# Design review: a nanobody against a Chitinivorax anti-anti-sigma factor

The starting design is a 117-residue nanobody (VHH) modelled against a largely helical surface of an anti-anti-sigma factor from Chitinivorax.

Target sequence: MQIRTERSDRKMKLILAGYFTFDAYREFKNQYTPLLESGDFSELEIDLGQVEYLDSSALGMLLLLRERMDNKPVVLSNAQGTVKQVLEVANFHHLFTMR

Starting nanobody: QVQLVESGGGLVQPGGSLRLSCAASRSLSSFYSVGWYRQAPGKERESVASHDFLGDTEYADSVKGRFTISRDNAKNTVYLQMNSLKPEDTAVYYCTTKDFISLLASWGQGTQVTVSS

Predicted complex (target, then binder):
């Protein structure tokens, strides 16, 4: 899985591409951890538009991220097809802002 | 629902050690995170240690280097090894789990740890 980071003002965006599975967890955690430590942002967006597949490990990684964000909003954007369906079945729209 | 039963608390002198155990009624693979919180009298409950499904551990700064969280998947048990105990560690210690499916946190009833000279 590949990750690009974009920043606009106080909003951070991680653009994920490929397979969001257990093997991706170290890169995913390494990309967001400095953002959490800085505290210099108001929102984090996870762009799922180029994610082809995700599994229960990916759901767990998103839940762990949400906990570490300490009430700052986490946005899951652009989820498509099966990825969107999995997130909806898991009731993530109750925990994340989805757009 | 999961039932969580803590044990191993008690009275210990400063510099002493205790090992807390938390037996879960379901497989630990059901949880994306397991951990320990504590609450001292008149204070808010605070996170002490956590162990996530990815194998990473996190510790409060006040306990780093003294406390170690671990798990035994075969026994569905989470442990907290507490070394070099200080009076400031006196609190009720709670085991917690966070479920993949329900997304809810579950809590044990707590076990008292008292560190006194």
């Amino acid at each position: 899985m590949q990750i690009r980071t974009e920043r606009s003002d106080r909003k951070m965006k991680l653009i994920l591409a490929g397979y969001f599975t257990f093997d991706a967890y170290r890169e995913f955690k390494n990309q967001y951890t400095p953002l959490l430590e800085s505290g210099d942002f108001s929102e984090l967006e996870i762009d799922l538009g180029q994610v082809e597949y995700l599994d229960s490990s990916a759901l767990g990684m998103l839940l762990l991220l949400r906990e570490r964000m300490d009430n700052k909003p986490v946005v899951l954007s652009n989820a498509q097809g099966t990825v969107k369906q999995v997130l909806e079945v898991a009731n993530f729209h109750h925990l994340f802002t989805m757009r | 629902q999961v039932q969580l039963v803590e044990s191993g608390g008690g009275l210990v002198q400063p510099g002493g050690s205790l090992r807390l155990s938390c037996a879960a009624s379901r497989s630990l693979s059901s949880f994306y995170s397991v951990g320990w919180y504590r609450q001292a009298p008149g204070k808010e409950r605070e996170s002490v240690a956590s162990h996530d499904f990815l194998g990473d551990t996190e510790y409060a700064d006040s306990v780093k280097g003294r406390f170690t969280i671990s798990r035994d998947n075969a026994k569905n048990t989470v442990y907290l090894q507490m070394n070099s105990l200080k009076p400031e560690d006196t609190a009720v210690y709670y085991c917690t789990t966070k479920d993949f499916i329900s997304l809810l946190a579950s809590w044990g009833q707590g076990t008292q740890v008292t560190v006194s000279s």

Numbering runs sequentially along each chain, without an antibody scheme. All structures and binding effects here are computed, and experiments would be needed to confirm them.

In CDR1, Y32 lies against target L63, L64 and E67, hydrogen bonding to E67. In CDR2, D52 meets target L64, F53 covers S57, G60 and L64, and L54 reaches F22, Y25 and M61. Nanobody D56 forms salt bridges with target R26 and K29, and E58 with K29 and R68. In CDR3, K98 pairs with target E67, F100 rests on G60, and L103 contacts L63 and L95.

Substitutions always refer to the nanobody. Each is made on the working design, the best so far.

## 1. F53M and L54F

F53M with L54F gives a far better predicted binder than the start. In CDR2, M53 keeps target S57 but releases G60 and L64, while F54 adds S57 and L64 to leucine's contacts with F22, Y25 and M61. The ring plausibly fills this hydrophobic patch more fully, with flexible methionine making room. Nanobody D56 gains a hydrogen bond to target Y25, and E58 loses its bridge to K29. Both substitutions enter the working design.

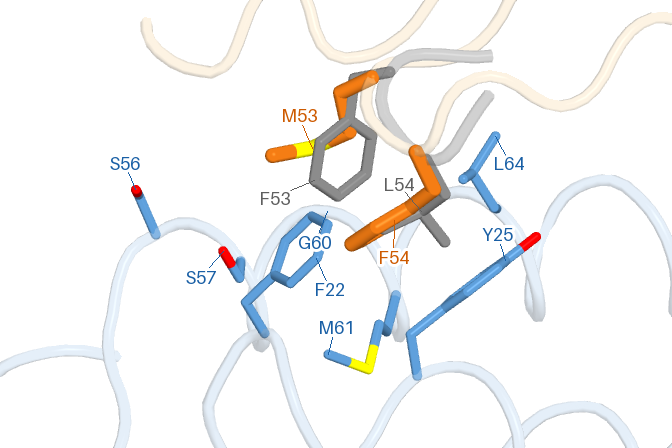
L54F and F53M near target F22, Y25, S57, M61 and L64, with old side chains gray, new ones orange and target residues blue. These views use one predicted model apiece and draw its polar contacts as dashes; only those that persist from model to model count as bonds in the text.

## 2. F54L and I101L

With F54L and I101L, the nanobody is a much poorer predicted binder and has no reliable placement. I101 in CDR3 had no stable target contact, so losing the ring at 54 is the likelier cause.

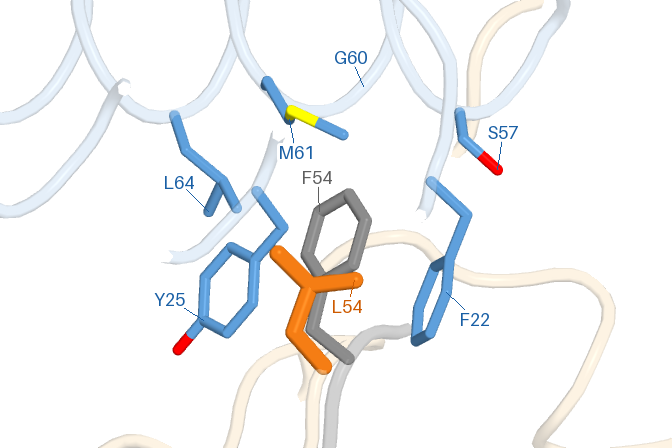
F54L beside target F22, Y25, M61 and L64.

## 3. S102E and L103G

The CDR3 pair S102E and L103G makes a far better predicted binder. Where serine had no lasting contact, E102 lies against target N91 and H94, hydrogen bonds to H94, and forms a backbone-to-backbone hydrogen bond with A90. G103 gives up leucine's packing against target L63, N91 and L95, but its flexibility may let the loop settle, and nanobody I101 now reaches target A90. Both are carried forward.

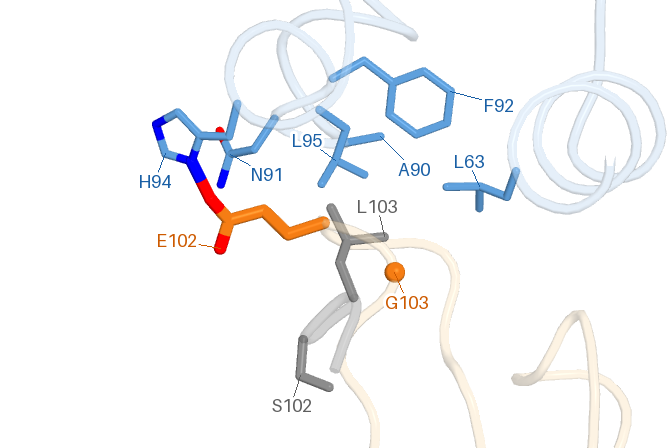
L103G and S102E near target L63, A90, N91, H94 and L95.

## 4. F54L and E102S

Reverting through F54L and E102S yields a far poorer predicted binder, with an uncertain pose. Leucine offers the target's F22/Y25 patch less surface, and serine is probably too short to reach H94 as glutamate does.

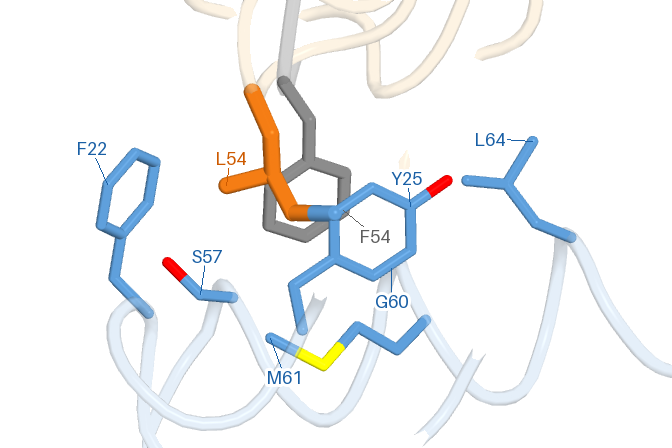
F54L with target F22, Y25, S57 and M61.

## 5. Y32N and K98R

Y32N plus K98R is a much poorer predicted binder, and the model cannot place it convincingly. Both original residues engaged target E67. Arginine keeps the charge, whereas asparagine lacks tyrosine's reach and its broad face for target L63 and L64, making Y32N the stronger suspect.

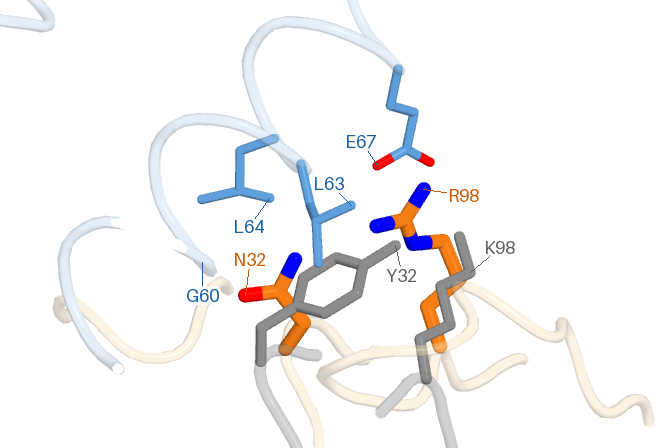
Y32N and K98R near target L63, L64 and E67.

## 6. D52V and D56Q

A far poorer predicted binder follows from D52V and D56Q, with no dependable pose. D52 touched target L64, while D56 hydrogen bonded to Y25 and paired with K29. Neutral glutamine cannot form that salt bridge, and branched valine may disturb CDR2.

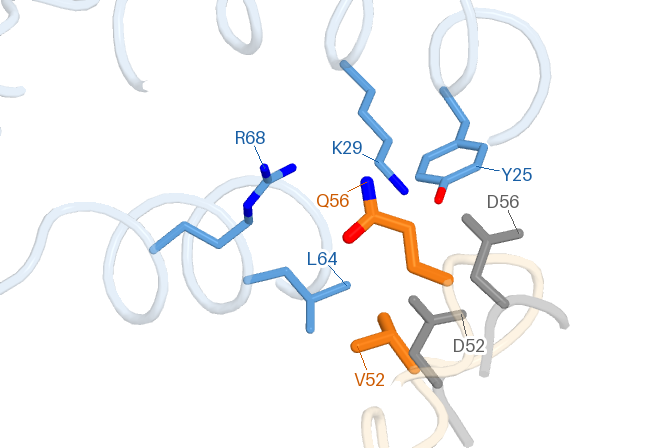
D56Q and D52V, laid onto the earlier design's pose, near target Y25, K29 and L64.

## 7. Y32L and F54H

Combining Y32L and F54H produces a much poorer predicted binder whose position is unresolved. Leucine cannot hydrogen bond to target E67. Histidine retains a ring, but a smaller, polar one that probably suits target F22 and M61 less well.

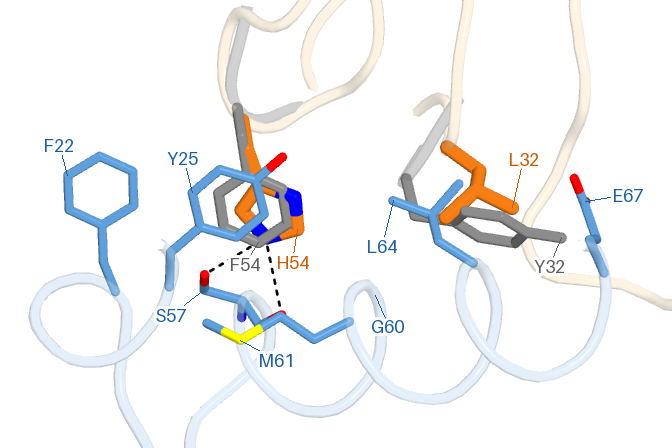
F54H and Y32L near target F22, Y25, M61, L64 and E67.

## 8. Y32I and D52Q

The design with Y32I and D52Q is a far poorer predicted binder, without a trustworthy pose. Isoleucine lacks the hydroxyl for target E67, and glutamine puts a longer, neutral side chain beside L64. Either could be responsible.

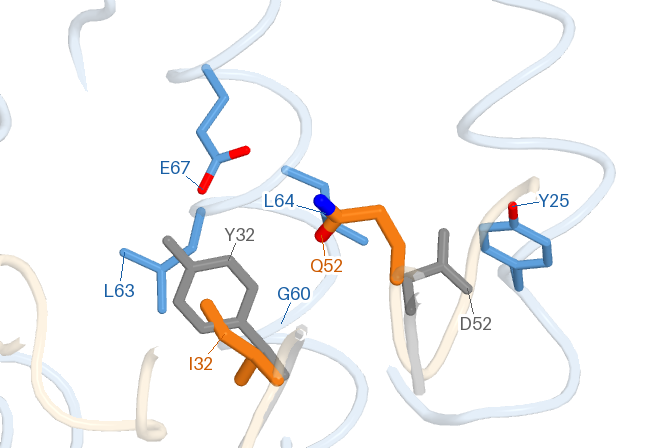
Y32I and D52Q, overlaid on the earlier design's pose, near target L63, L64 and E67.

## 9. F54L and E102R

F54L with E102R comes out a much poorer predicted binder. L54 holds target F22, Y25 and M61 but loses S57 and L64. R102 only grazes target L95, abandoning A90, N91 and H94. Nanobody F100 and I101 also release target L59 and A90 respectively, suggesting that CDR3 loosens.

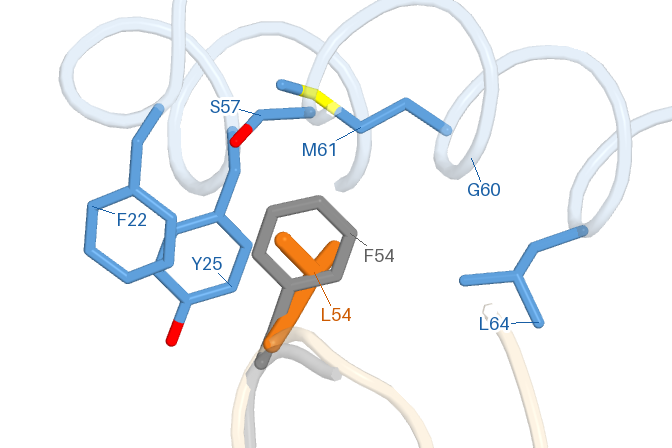
F54L among target F22, Y25, S57, M61 and L64.

## 10. M53A and F54E

Introducing M53A and F54E leaves a far poorer predicted binder that finds no clear placement. Alanine trims the side chain that met target S57, and glutamate brings a charge to the F22/Y25/M61 patch, where burying it is probably costly.

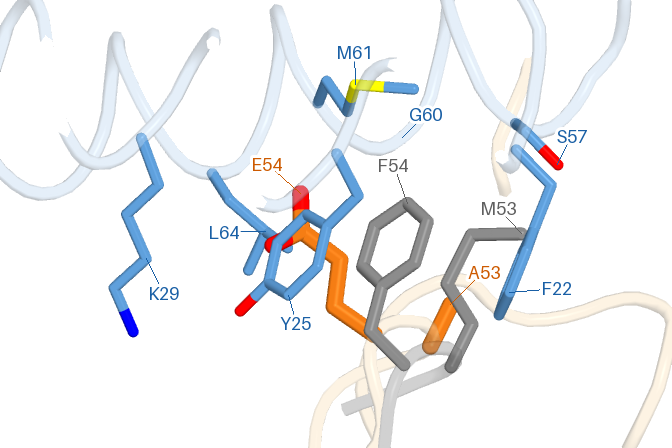
F54E and M53A, laid onto the earlier design's pose, near target F22, Y25, S57 and M61.

## 11. Y32K and D56V

Y32K and D56V together make a much poorer predicted binder, its pose in doubt. Lysine could in principle pair with target E67, but has no ring to cover L63 and L64. Valine can supply neither the hydrogen bond to target Y25 nor the bridge to K29.

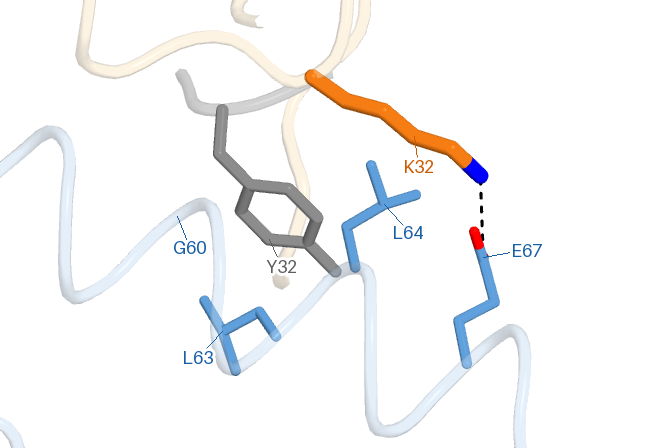
Y32K beside target G60, L63, L64 and E67.

## 12. D56E and D99E

With D56E and D99E, the nanobody is a better predicted binder. E56 keeps the salt bridge to target K29 but drops the Y25 hydrogen bond. In CDR3, E99 only brushes target L63, as aspartate did, and nanobody Y32 loses target G60. These contacts do not explain the gain. The working design takes both substitutions.

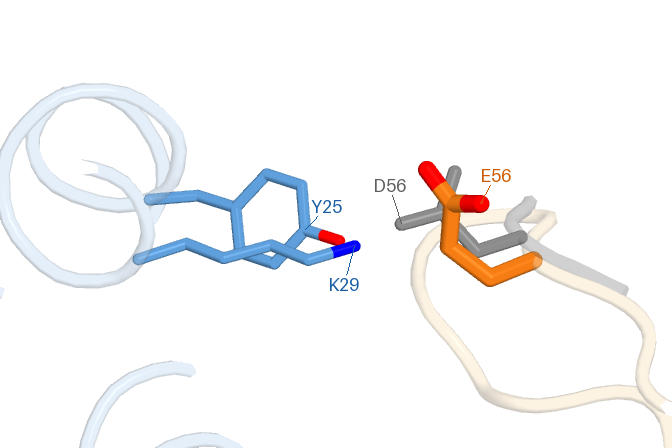
D56E near target Y25 and K29.

## 13. Y32L and M53H

Y32L paired with M53H is a far poorer predicted binder. L32 covers target G60, L63 and L64 but loses E67, suggesting that hydrophobic contact alone is insufficient here. H53 leaves target S57 and scarcely reaches F22. Although CDR2 gains contacts with target Y25 and K29, CDR3 loses S56 and A90.

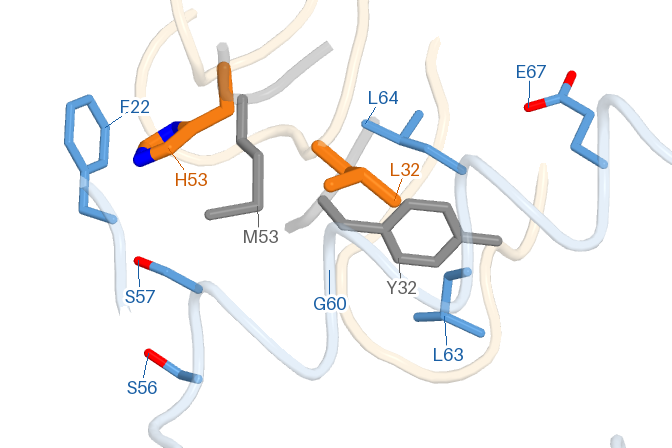
Y32L and M53H near target F22, S57, L63, L64 and E67.

## 14. I101G and G103K

A much poorer predicted binder results from I101G and G103K. G101 keeps only a faint touch on target A90 and N91, while K103 gains contact with H94 and L95. Nanobody E102 loses its backbone hydrogen bond to target A90, so moving bulk from 101 to 103 may unseat the loop.

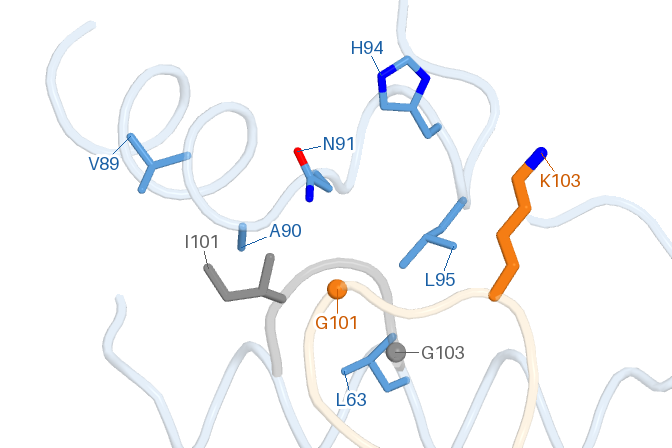
I101G and G103K near target A90, N91, H94 and L95.

## 15. F54S and F100R

F54S and F100R give a far poorer predicted binder. S54 hydrogen bonds to target Y25 but loses the rest of its patch. R100 hydrogen bonds to target S57 but leaves L59 and G60, and nanobody E102 releases target H94. The new polar contacts, including a bridge from nanobody D52 to target R68, apparently cannot replace the aromatic packing.

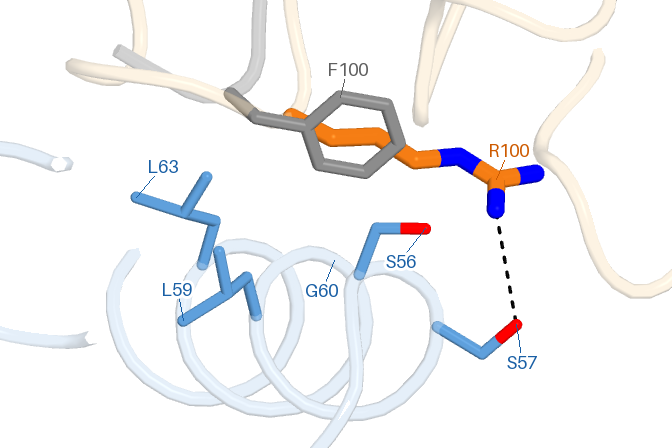
F100R beside target S56, S57, L59 and G60.

## 16. F54L and E102R

Applied to the working design that now carries E56 and E99, F54L and E102R again make a much poorer predicted binder. This time L54 loses only target S57, and R102 retains N91 and the A90 backbone bond. Target H94 is still lost, suggesting that arginine is a poor partner for it.

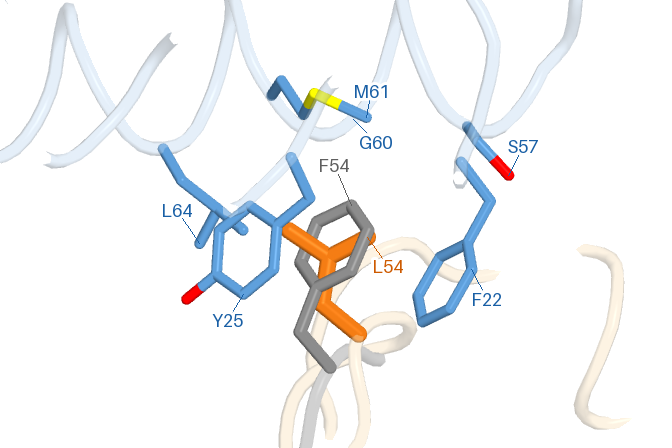
F54L against target F22, Y25, M61 and L64.

## 17. E56Y and E102L

The pair E56Y and E102L is a far poorer predicted binder. Y56 trades the salt bridge with target K29 for packing against Y25. L102 preserves the A90 backbone bond and contact with target N91 and H94, but cannot hydrogen bond to H94. The lost polar interactions are the likely cost.

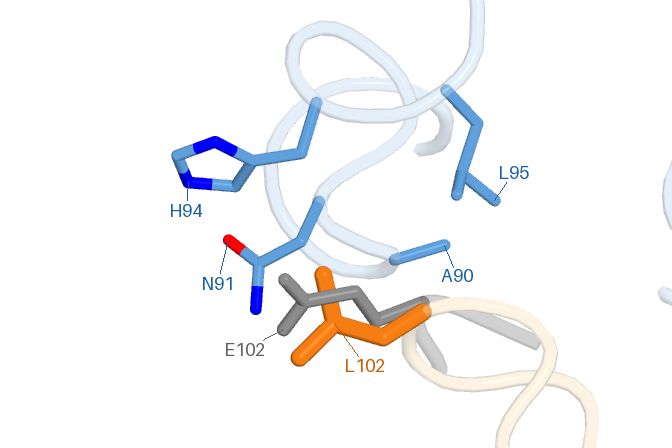
E102L near target A90, N91, H94 and L95.

## The final design

Design 12 is the best overall, carrying F53M, L54F, D56E, D99E, S102E and L103G. It is a far better predicted binder than the start, with a confidently modelled interface.

Final sequence: QVQLVESGGGLVQPGGSLRLSCAASRSLSSFYSVGWYRQAPGKERESVASHDMFGETEYADSVKGRFTISRDNAKNTVYLQMNSLKPEDTAVYYCTTKEFIEGLASWGQGTQVTVSS

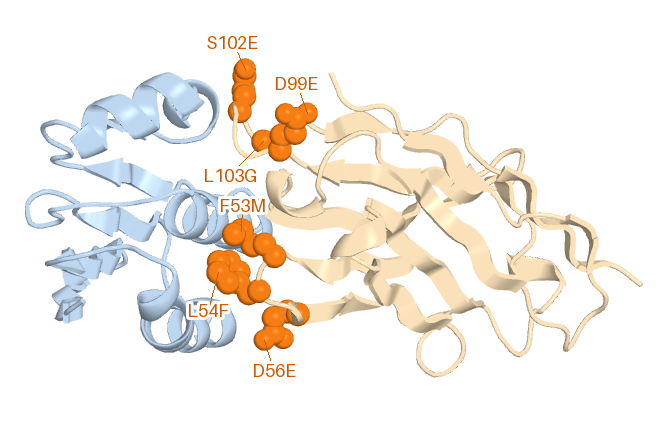
The final complex, with the target pale blue, the nanobody pale orange and side chains that differ from the start as orange spheres.

## What this target wants

Because the substitutions come in pairs, each position's role is inferred. The predictions favor aromatic nanobody side chains on the target's helices: F54 across F22, Y25, S57, M61 and L64; Y32 over L63 and L64, hydrogen bonding to E67; and F100 against S56, L59 and G60. Nanobody D52 and M53 add contact with target L64 and S57 respectively.

Around this core, the favored design has complementary polar groups: an acid at 56 for target K29, K98 for target E67, and E102 for target H94. Nanobody I101 and a small G103 appear to help CDR3 make its backbone bond to target A90.

The predictions argue against replacing those aromatic residues with aliphatic or polar ones, removing the acids at 52, 56 or 102, or shifting bulk from 101 to 103. New contacts elsewhere do not appear to make up for such losses.